Client: The target is a gamma-glutamylcyclotransferase family protein from Cellvibrio, and the binder is a nanobody, numbered sequentially along its chain.

Target: MITDLLFVYGTLRRDCPNGAHPQYLAGAEFITSAQVRGKLYRVSYYPALVLDDGGWVQGEIYRLHNEQQLARLDAYEECTYPASPEQEYQRCVINAQTANGETFKVWVYAWQRPLENLPLIASGDFLNP

Starting nanobody: DVQLVESGGGLVQPGGSLRLSCAYSGSFTRMMLMDWYRQAPGKERELVAGIVISRRTGADSTNYADSVKGRFTISRDSAKNTVYLQMNSLKPEDTAVYYCNALVKNDPGQYNYWGQGTQVTVSS

Predicted complex (target, then binder):
Amino acid sequence: MITDLLFVYGTLRRDCPNGAHPQYLAGAEFITSAQVRGKLYRVSYYPALVLDDGGWVQGEIYRLHNEQQLARLDAYEECTYPASPEQEYQRCVINAQTANGETFKVWVYAWQRPLENLPLIASGDFLNP
Amino acid sequence: DVQLVESGGGLVQPGGSLRLSCAYSGSFTRMMLMDWYRQAPGKERELVAGIVISRRTGADSTNYADSVKGRFTISRDSAKNTVYLQMNSLKPEDTAVYYCNALVKNDPGQYNYWGQGTQVTVSS
């Protein structure tokens, strides 16, 4: 793996109601809360991160146990690596940063479909929109 | 709404085989990720095997814990709304309550369901 760190911002966050954290990230080590450059949109019960220098998106960084855990996360996100164009997300490596400026090289599932008219989540925080 | 019922547990000798069934009722519009977990007395619940059932692709994908690879096989019969766990070459260490779990992605929501569990005991 290029990195064993994953940044999550939506249904994989620890406190997301009806989320997937217990099945896909239980056993992963919580590293820190963090943020990434981008904008957050509401798709449905789940959000879309669009990578962009014009905003900040709040999330959590976890250390994955192994490549099997990453493969299960890919299945949950309906994603291959590299992604095919019809998929909603692509898994890519970006920098995340903490409030004190520490940076981390992390995997993230970033939206790759047209935005159409998806509503912006202005706060950048799926759990506090 | 999805309901899960496990069956097929029992007592078996080391080296023996069992097939667990997880029958589901209800429907899904997008995908269902079905997992088998197990929990031995005094231990934490652990993932055993999983299968992804997607209406988008129609193809199943499967995954296994390292401790069961080559011995256990997860499969499904869509006509019977049932997921199976074929357990071969059973060891005393496989003794546990086995639970079926379904994470169901339906538009507009996502929901998590658990069965009641079925006991598997591997003993001489």

How does it sit?

Consultant: Every structure and outcome here is computed, not measured. The binder's Leu33, Leu103, Lys105 and Gln110 surround Tyr76, on a target helix. Its Arg30, Arg56 and Lys105 form salt bridges with the target's loop residue Glu78, while its Asp35 pairs with the target's Arg72.

Client: What does D35Y+L103V+P108F do?

Consultant: Asp35 holds that salt bridge, Leu103 rests against Tyr76, and Pro108 in CDR3 grazes the target's Ser44 and Tyr45. The step comes out far behind in the prediction, with no reliable placement. Losing the charge pair may hurt, but the three mutations cannot be separated.

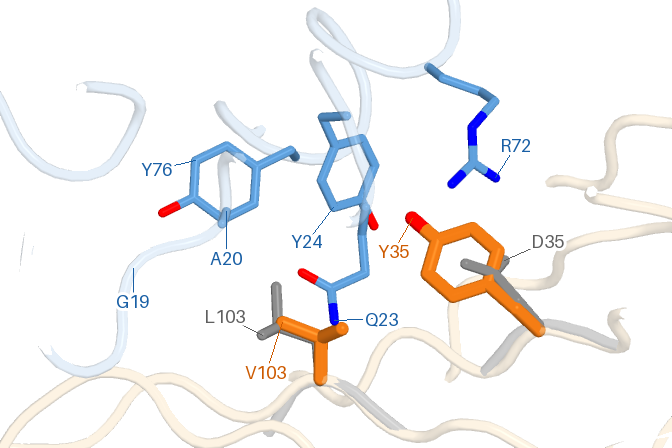
D35Y+L103V on the earlier pose near Arg72 and Tyr76, with old side chains gray, new ones orange and target residues blue. The close-ups each come from a single predicted structure, whose polar contacts are dashed; the text follows the consensus of the predictions, so the two can differ.

Client: And P108T alone?

Consultant: It replaces the proline at the edge of Ser44 and Tyr45. The calculation strongly disfavors it and finds no dependable pose. Such light contacts explain little; perhaps branched threonine alters the loop's shape.

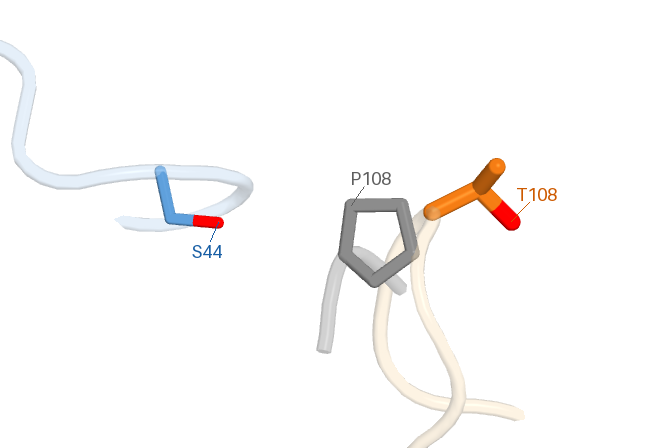
P108T on the earlier pose, beside Ser44.

Client: What about L33F?

Consultant: Leu33, in CDR1, lies against the target's Tyr24 and Tyr76. This mutation comes out ahead and gives the best design so far. Phe33 meets Ala75 and Tyr76, where its broader ring plausibly covers the helix better.

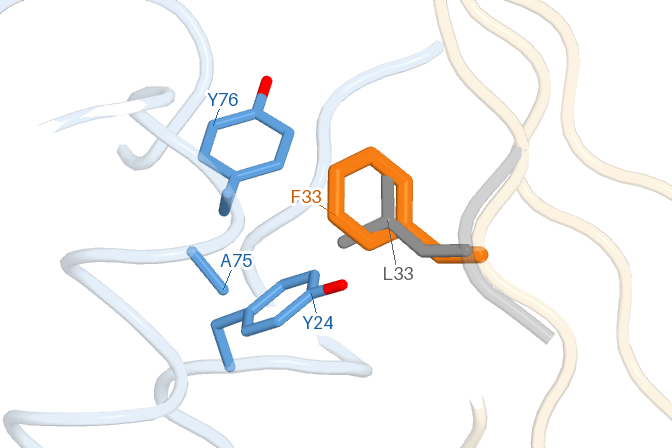
L33F with Tyr24, Ala75 and Tyr76.

Client: Suppose we add R56Y+P108G.

Consultant: In this design, Arg56 in CDR2 only brushes the target's Glu78 and Glu86, and Pro108 still skims Ser44 and Tyr45. The pair is heavily disfavored. Without a trustworthy pose, contacts offer no explanation.

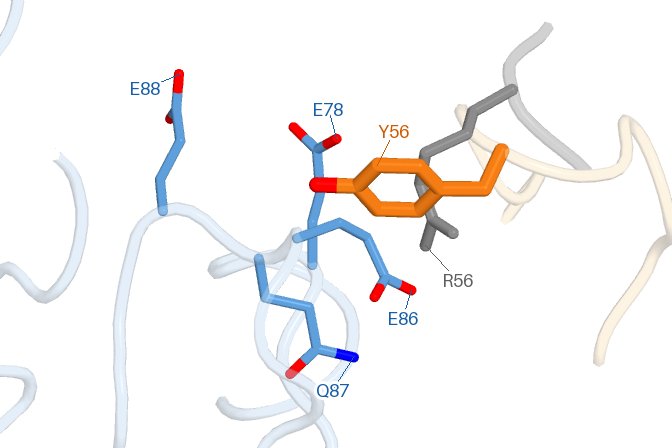
R56Y on the earlier pose, near Glu78 and Glu86 to Glu88.

Client: And with leucine restored, as F33L+R56Y+P108G?

Consultant: That also removes the ring touching Ala75 and Tyr76. Again the prediction puts it far behind, and the placement is uncertain. Leucine does not rescue the pair, so we keep Phe33.

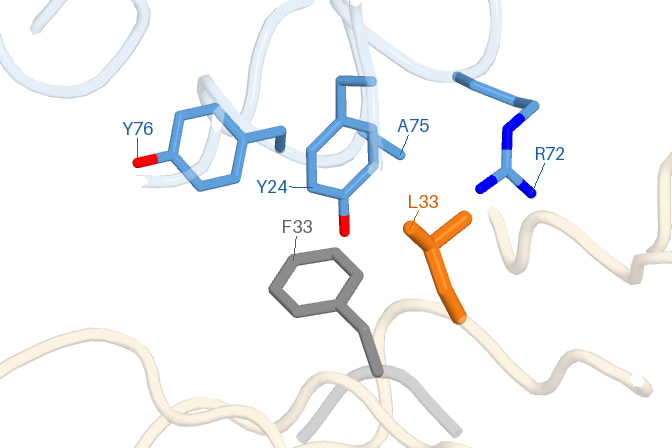
F33L with Tyr24, Arg72, Ala75 and Tyr76.

Client: How does M31S+R56Y+T57L fare?

Consultant: Met31 leans on Glu78, Arg56 is marginal, and Thr57 has no lasting target contact. The calculation favors this step, making it the best design so far. Ser31 hydrogen-bonds to Glu78, Tyr56 spreads over Glu78, Glu86, Gln87 and Glu88, and Leu57 meets Glu78 and Cys79. The binder's Ser54 gains a hydrogen bond to Glu78 too. Hydroxyls seem to satisfy the carboxylate while larger side chains cover the loop, though the credit belongs to the group.

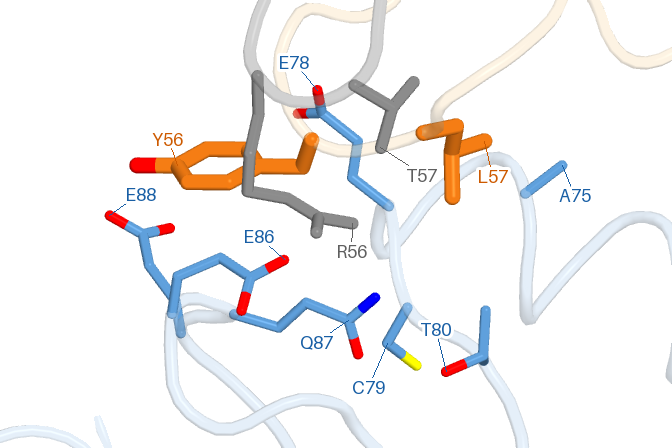
R56Y+T57L near Glu78, Cys79 and Glu86 to Glu88, with the old binder laid onto the new pose.

Client: From there, F33L+G109P?

Consultant: Phe33 now touches Tyr76 and Glu78, while Gly109 just reaches Tyr45. This comes out far behind. Leu33 returns to Tyr24 and Tyr76, Pro109 makes no stable contact, and the neighboring Gln110 stops stacking against Tyr76. Proline may constrain CDR3 awkwardly, but it is not tested alone.

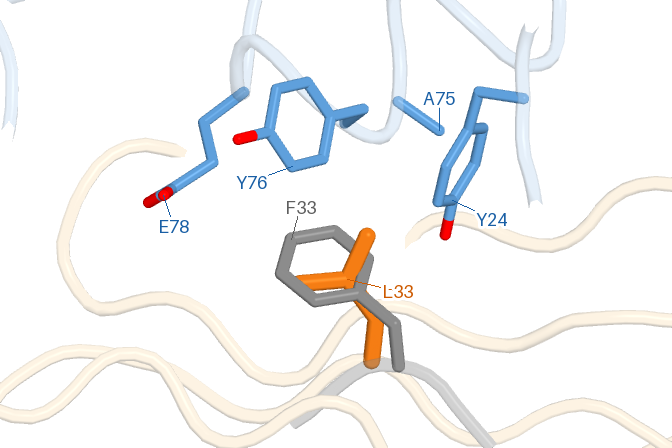
F33L with Tyr24, Ala75, Tyr76 and Glu78.

Client: What happens with L103Q?

Consultant: Leu103 sits against the target's Ala20 and Tyr76. Glutamine is strongly disfavored, leaving no credible pose. A polar amide probably suits this hydrophobic patch poorly.

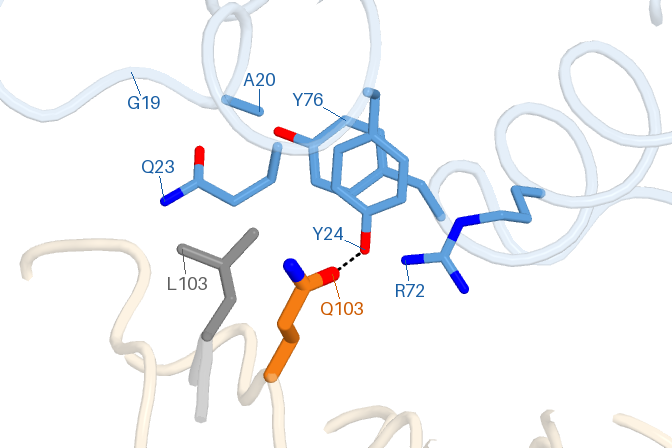
L103Q near Ala20, Tyr24 and Tyr76.

Client: And R30W+S31Y?

Consultant: Arg30 hydrogen-bonds to the target's Tyr46 and pairs with Glu78 and Glu88; Ser31 bonds to Glu78. The variant falls far behind in the prediction and cannot be placed reliably. Two bulky rings may crowd this acidic site while removing a complementary charge.

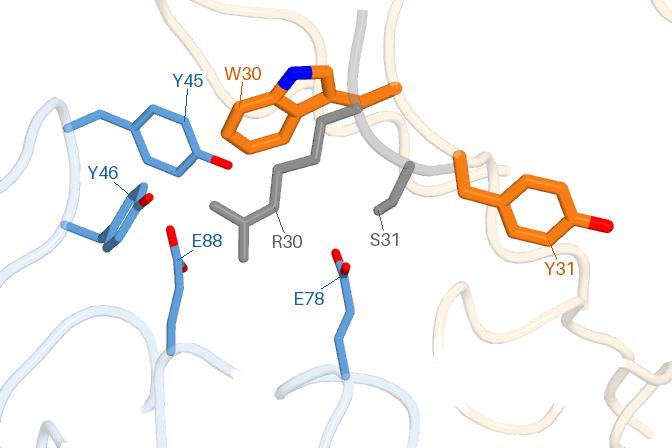
R30W+S31Y with Tyr45, Tyr46, Glu78 and Glu88.

Client: What about F33L+P108G?

Consultant: It replaces the ring on Tyr76 and Glu78 and the proline bordering Ser44 and Tyr45. The combination comes out ahead and becomes the best design so far. Leu33 contacts Ala75 and Tyr76, and Gly108 only skims Tyr45. Elsewhere, the binder's Tyr37 gains hydrogen bonds to Gln23 and Arg72, and its Asn101 to Gln23, although Arg30 loses its bridge to Glu78 and Asn63 leaves Arg72. A more flexible loop may let the binder settle differently. Context matters: this design differs from the earlier F33L+R56Y+P108G variant only by Ser31 and Leu57.

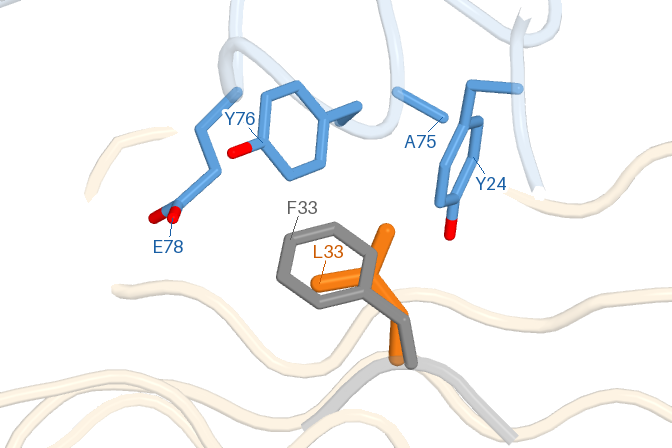
F33L beside Tyr24, Ala75, Tyr76 and Glu78.

Client: Then I53V?

Consultant: Ile53, in CDR2, has no regular contact with the target. The prediction is about level, so isoleucine stays. Valine makes none either, which likely explains the indifference.

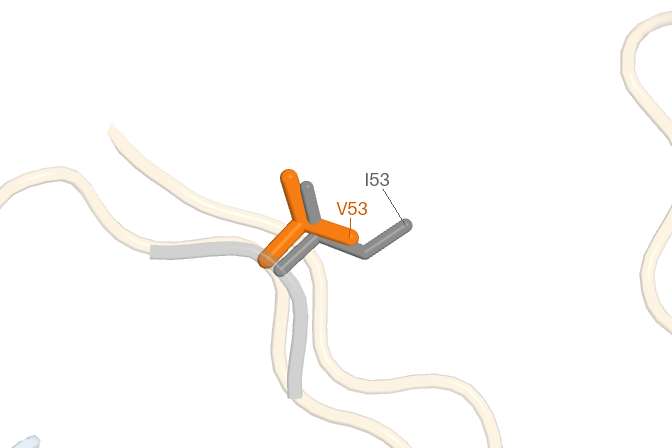
I53V, with no target residue close enough to draw.

Client: How about S54R?

Consultant: Ser54 nestles against Glu78 and hydrogen-bonds to it. Arginine is disfavored by the calculation. It forms a salt bridge with Glu78, but Tyr56 loses contact with Glu78 and Glu86, along with its backbone hydrogen bond to Gln87. The long side chain apparently costs its neighbor more than the charge pair returns.

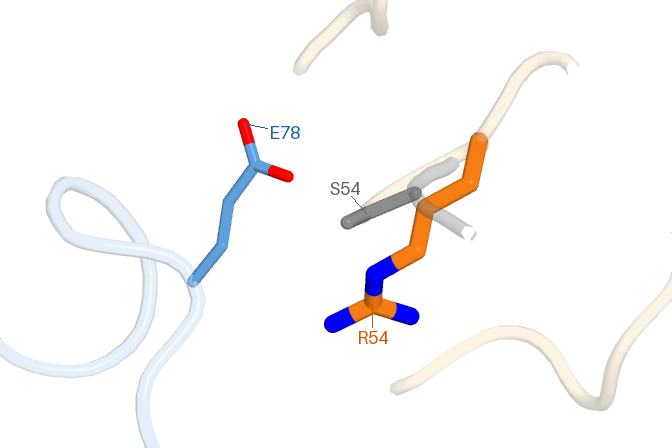
S54R beside Glu78.

Client: And Q110P?

Consultant: Gln110 lies against Tyr45 and Tyr76 and hydrogen-bonds to the latter. This step comes out far behind. Pro110 keeps only Tyr45, and Leu103 loses a contact with Tyr24. Proline lacks glutamine's reach and amide, which probably loosens the predicted hold around Tyr76.

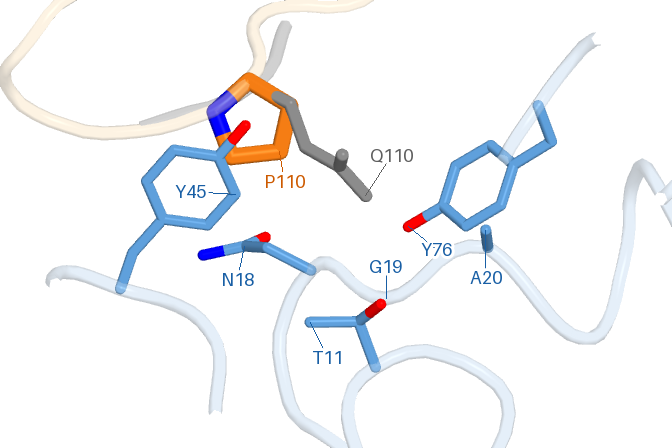
Q110P near Asn18, Tyr45 and Tyr76.

Client: What does M32L+I53V do?

Consultant: Neither Met32 nor Ile53 consistently touches the target. The calculation disfavors the pair. The replacements make no steady contact either, yet despite some gains elsewhere, Tyr37 loses both hydrogen bonds and Ser54 its bond to Glu78. Since I53V alone is neutral, M32L is the likelier cause, perhaps through altered packing inside the binder.

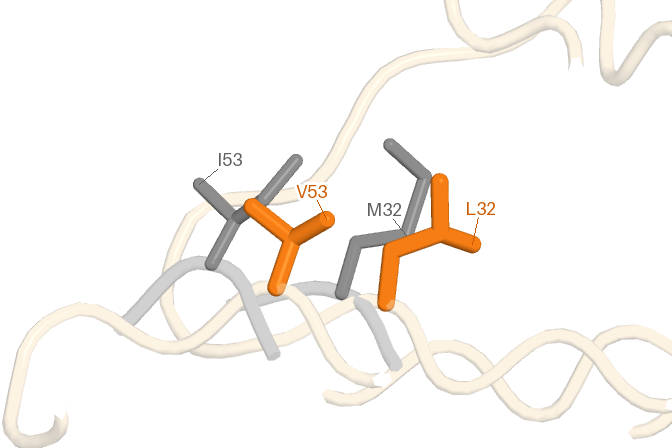
M32L+I53V, with no target residue near enough to show.

Client: And L57N+N101D+N112D?

Consultant: Leu57 covers Glu78 and Cys79, while Asn101 and Asn112 each hydrogen-bond to Gln23. The variant comes out behind, and its pose shifts. Asn57 touches Ala75 and bonds to the backbone of Cys79, but Asp101 loses contact and Asp112 merely brushes Gln23. Ser31 also loses Glu78, and Leu33 leaves Tyr76. Neutral amides may suit Gln23 better than carboxylates, though no mutation is isolated.

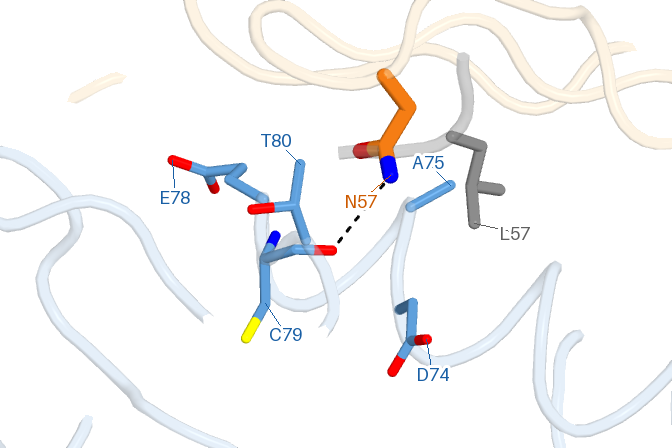
L57N near Ala75, Glu78 and Cys79, with the old binder laid onto the new pose.

Client: Which design is best overall?

Consultant: The one from the F33L+P108G step. Relative to the start it carries M31S+R56Y+T57L+P108G, and it comes out far ahead, with a confidently predicted interface.

Final nanobody: DVQLVESGGGLVQPGGSLRLSCAYSGSFTRSMLMDWYRQAPGKERELVAGIVISRYLGADSTNYADSVKGRFTISRDSAKNTVYLQMNSLKPEDTAVYYCNALVKNDGGQYNYWGQGTQVTVSS

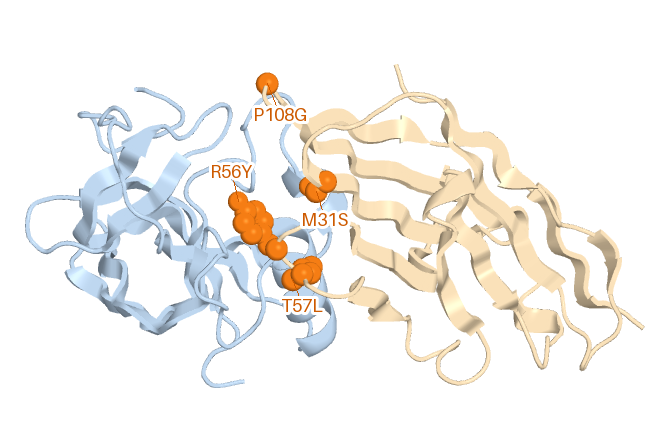
The final complex, with the target pale blue, the binder pale orange and side chains differing from the start as orange spheres.

Client: So what does this target want?

Consultant: Around its Tyr76, the predictions favor hydrophobic Leu103, Gln110's amide, and leucine or phenylalanine at binder position 33, depending on context. At its acidic loop, they favor small hydroxyls at 31 and 54 together with Tyr56 and Leu57, while Arg30 and Lys105 supply positive charge. The best design meets the target's Arg72 with Asp35 and Tyr37, and its Gln23 with Tyr37, Asn101 and Asn112.

The predictions argue against glutamine at 103, arginine at 54, threonine at 108 and proline at 110. Paired aromatics at 30 and 31 are also disfavored, as are combinations bringing Leu32, Pro109 or aspartates facing Gln23. Gly108 is favored only in the design that also has Ser31 and Leu57.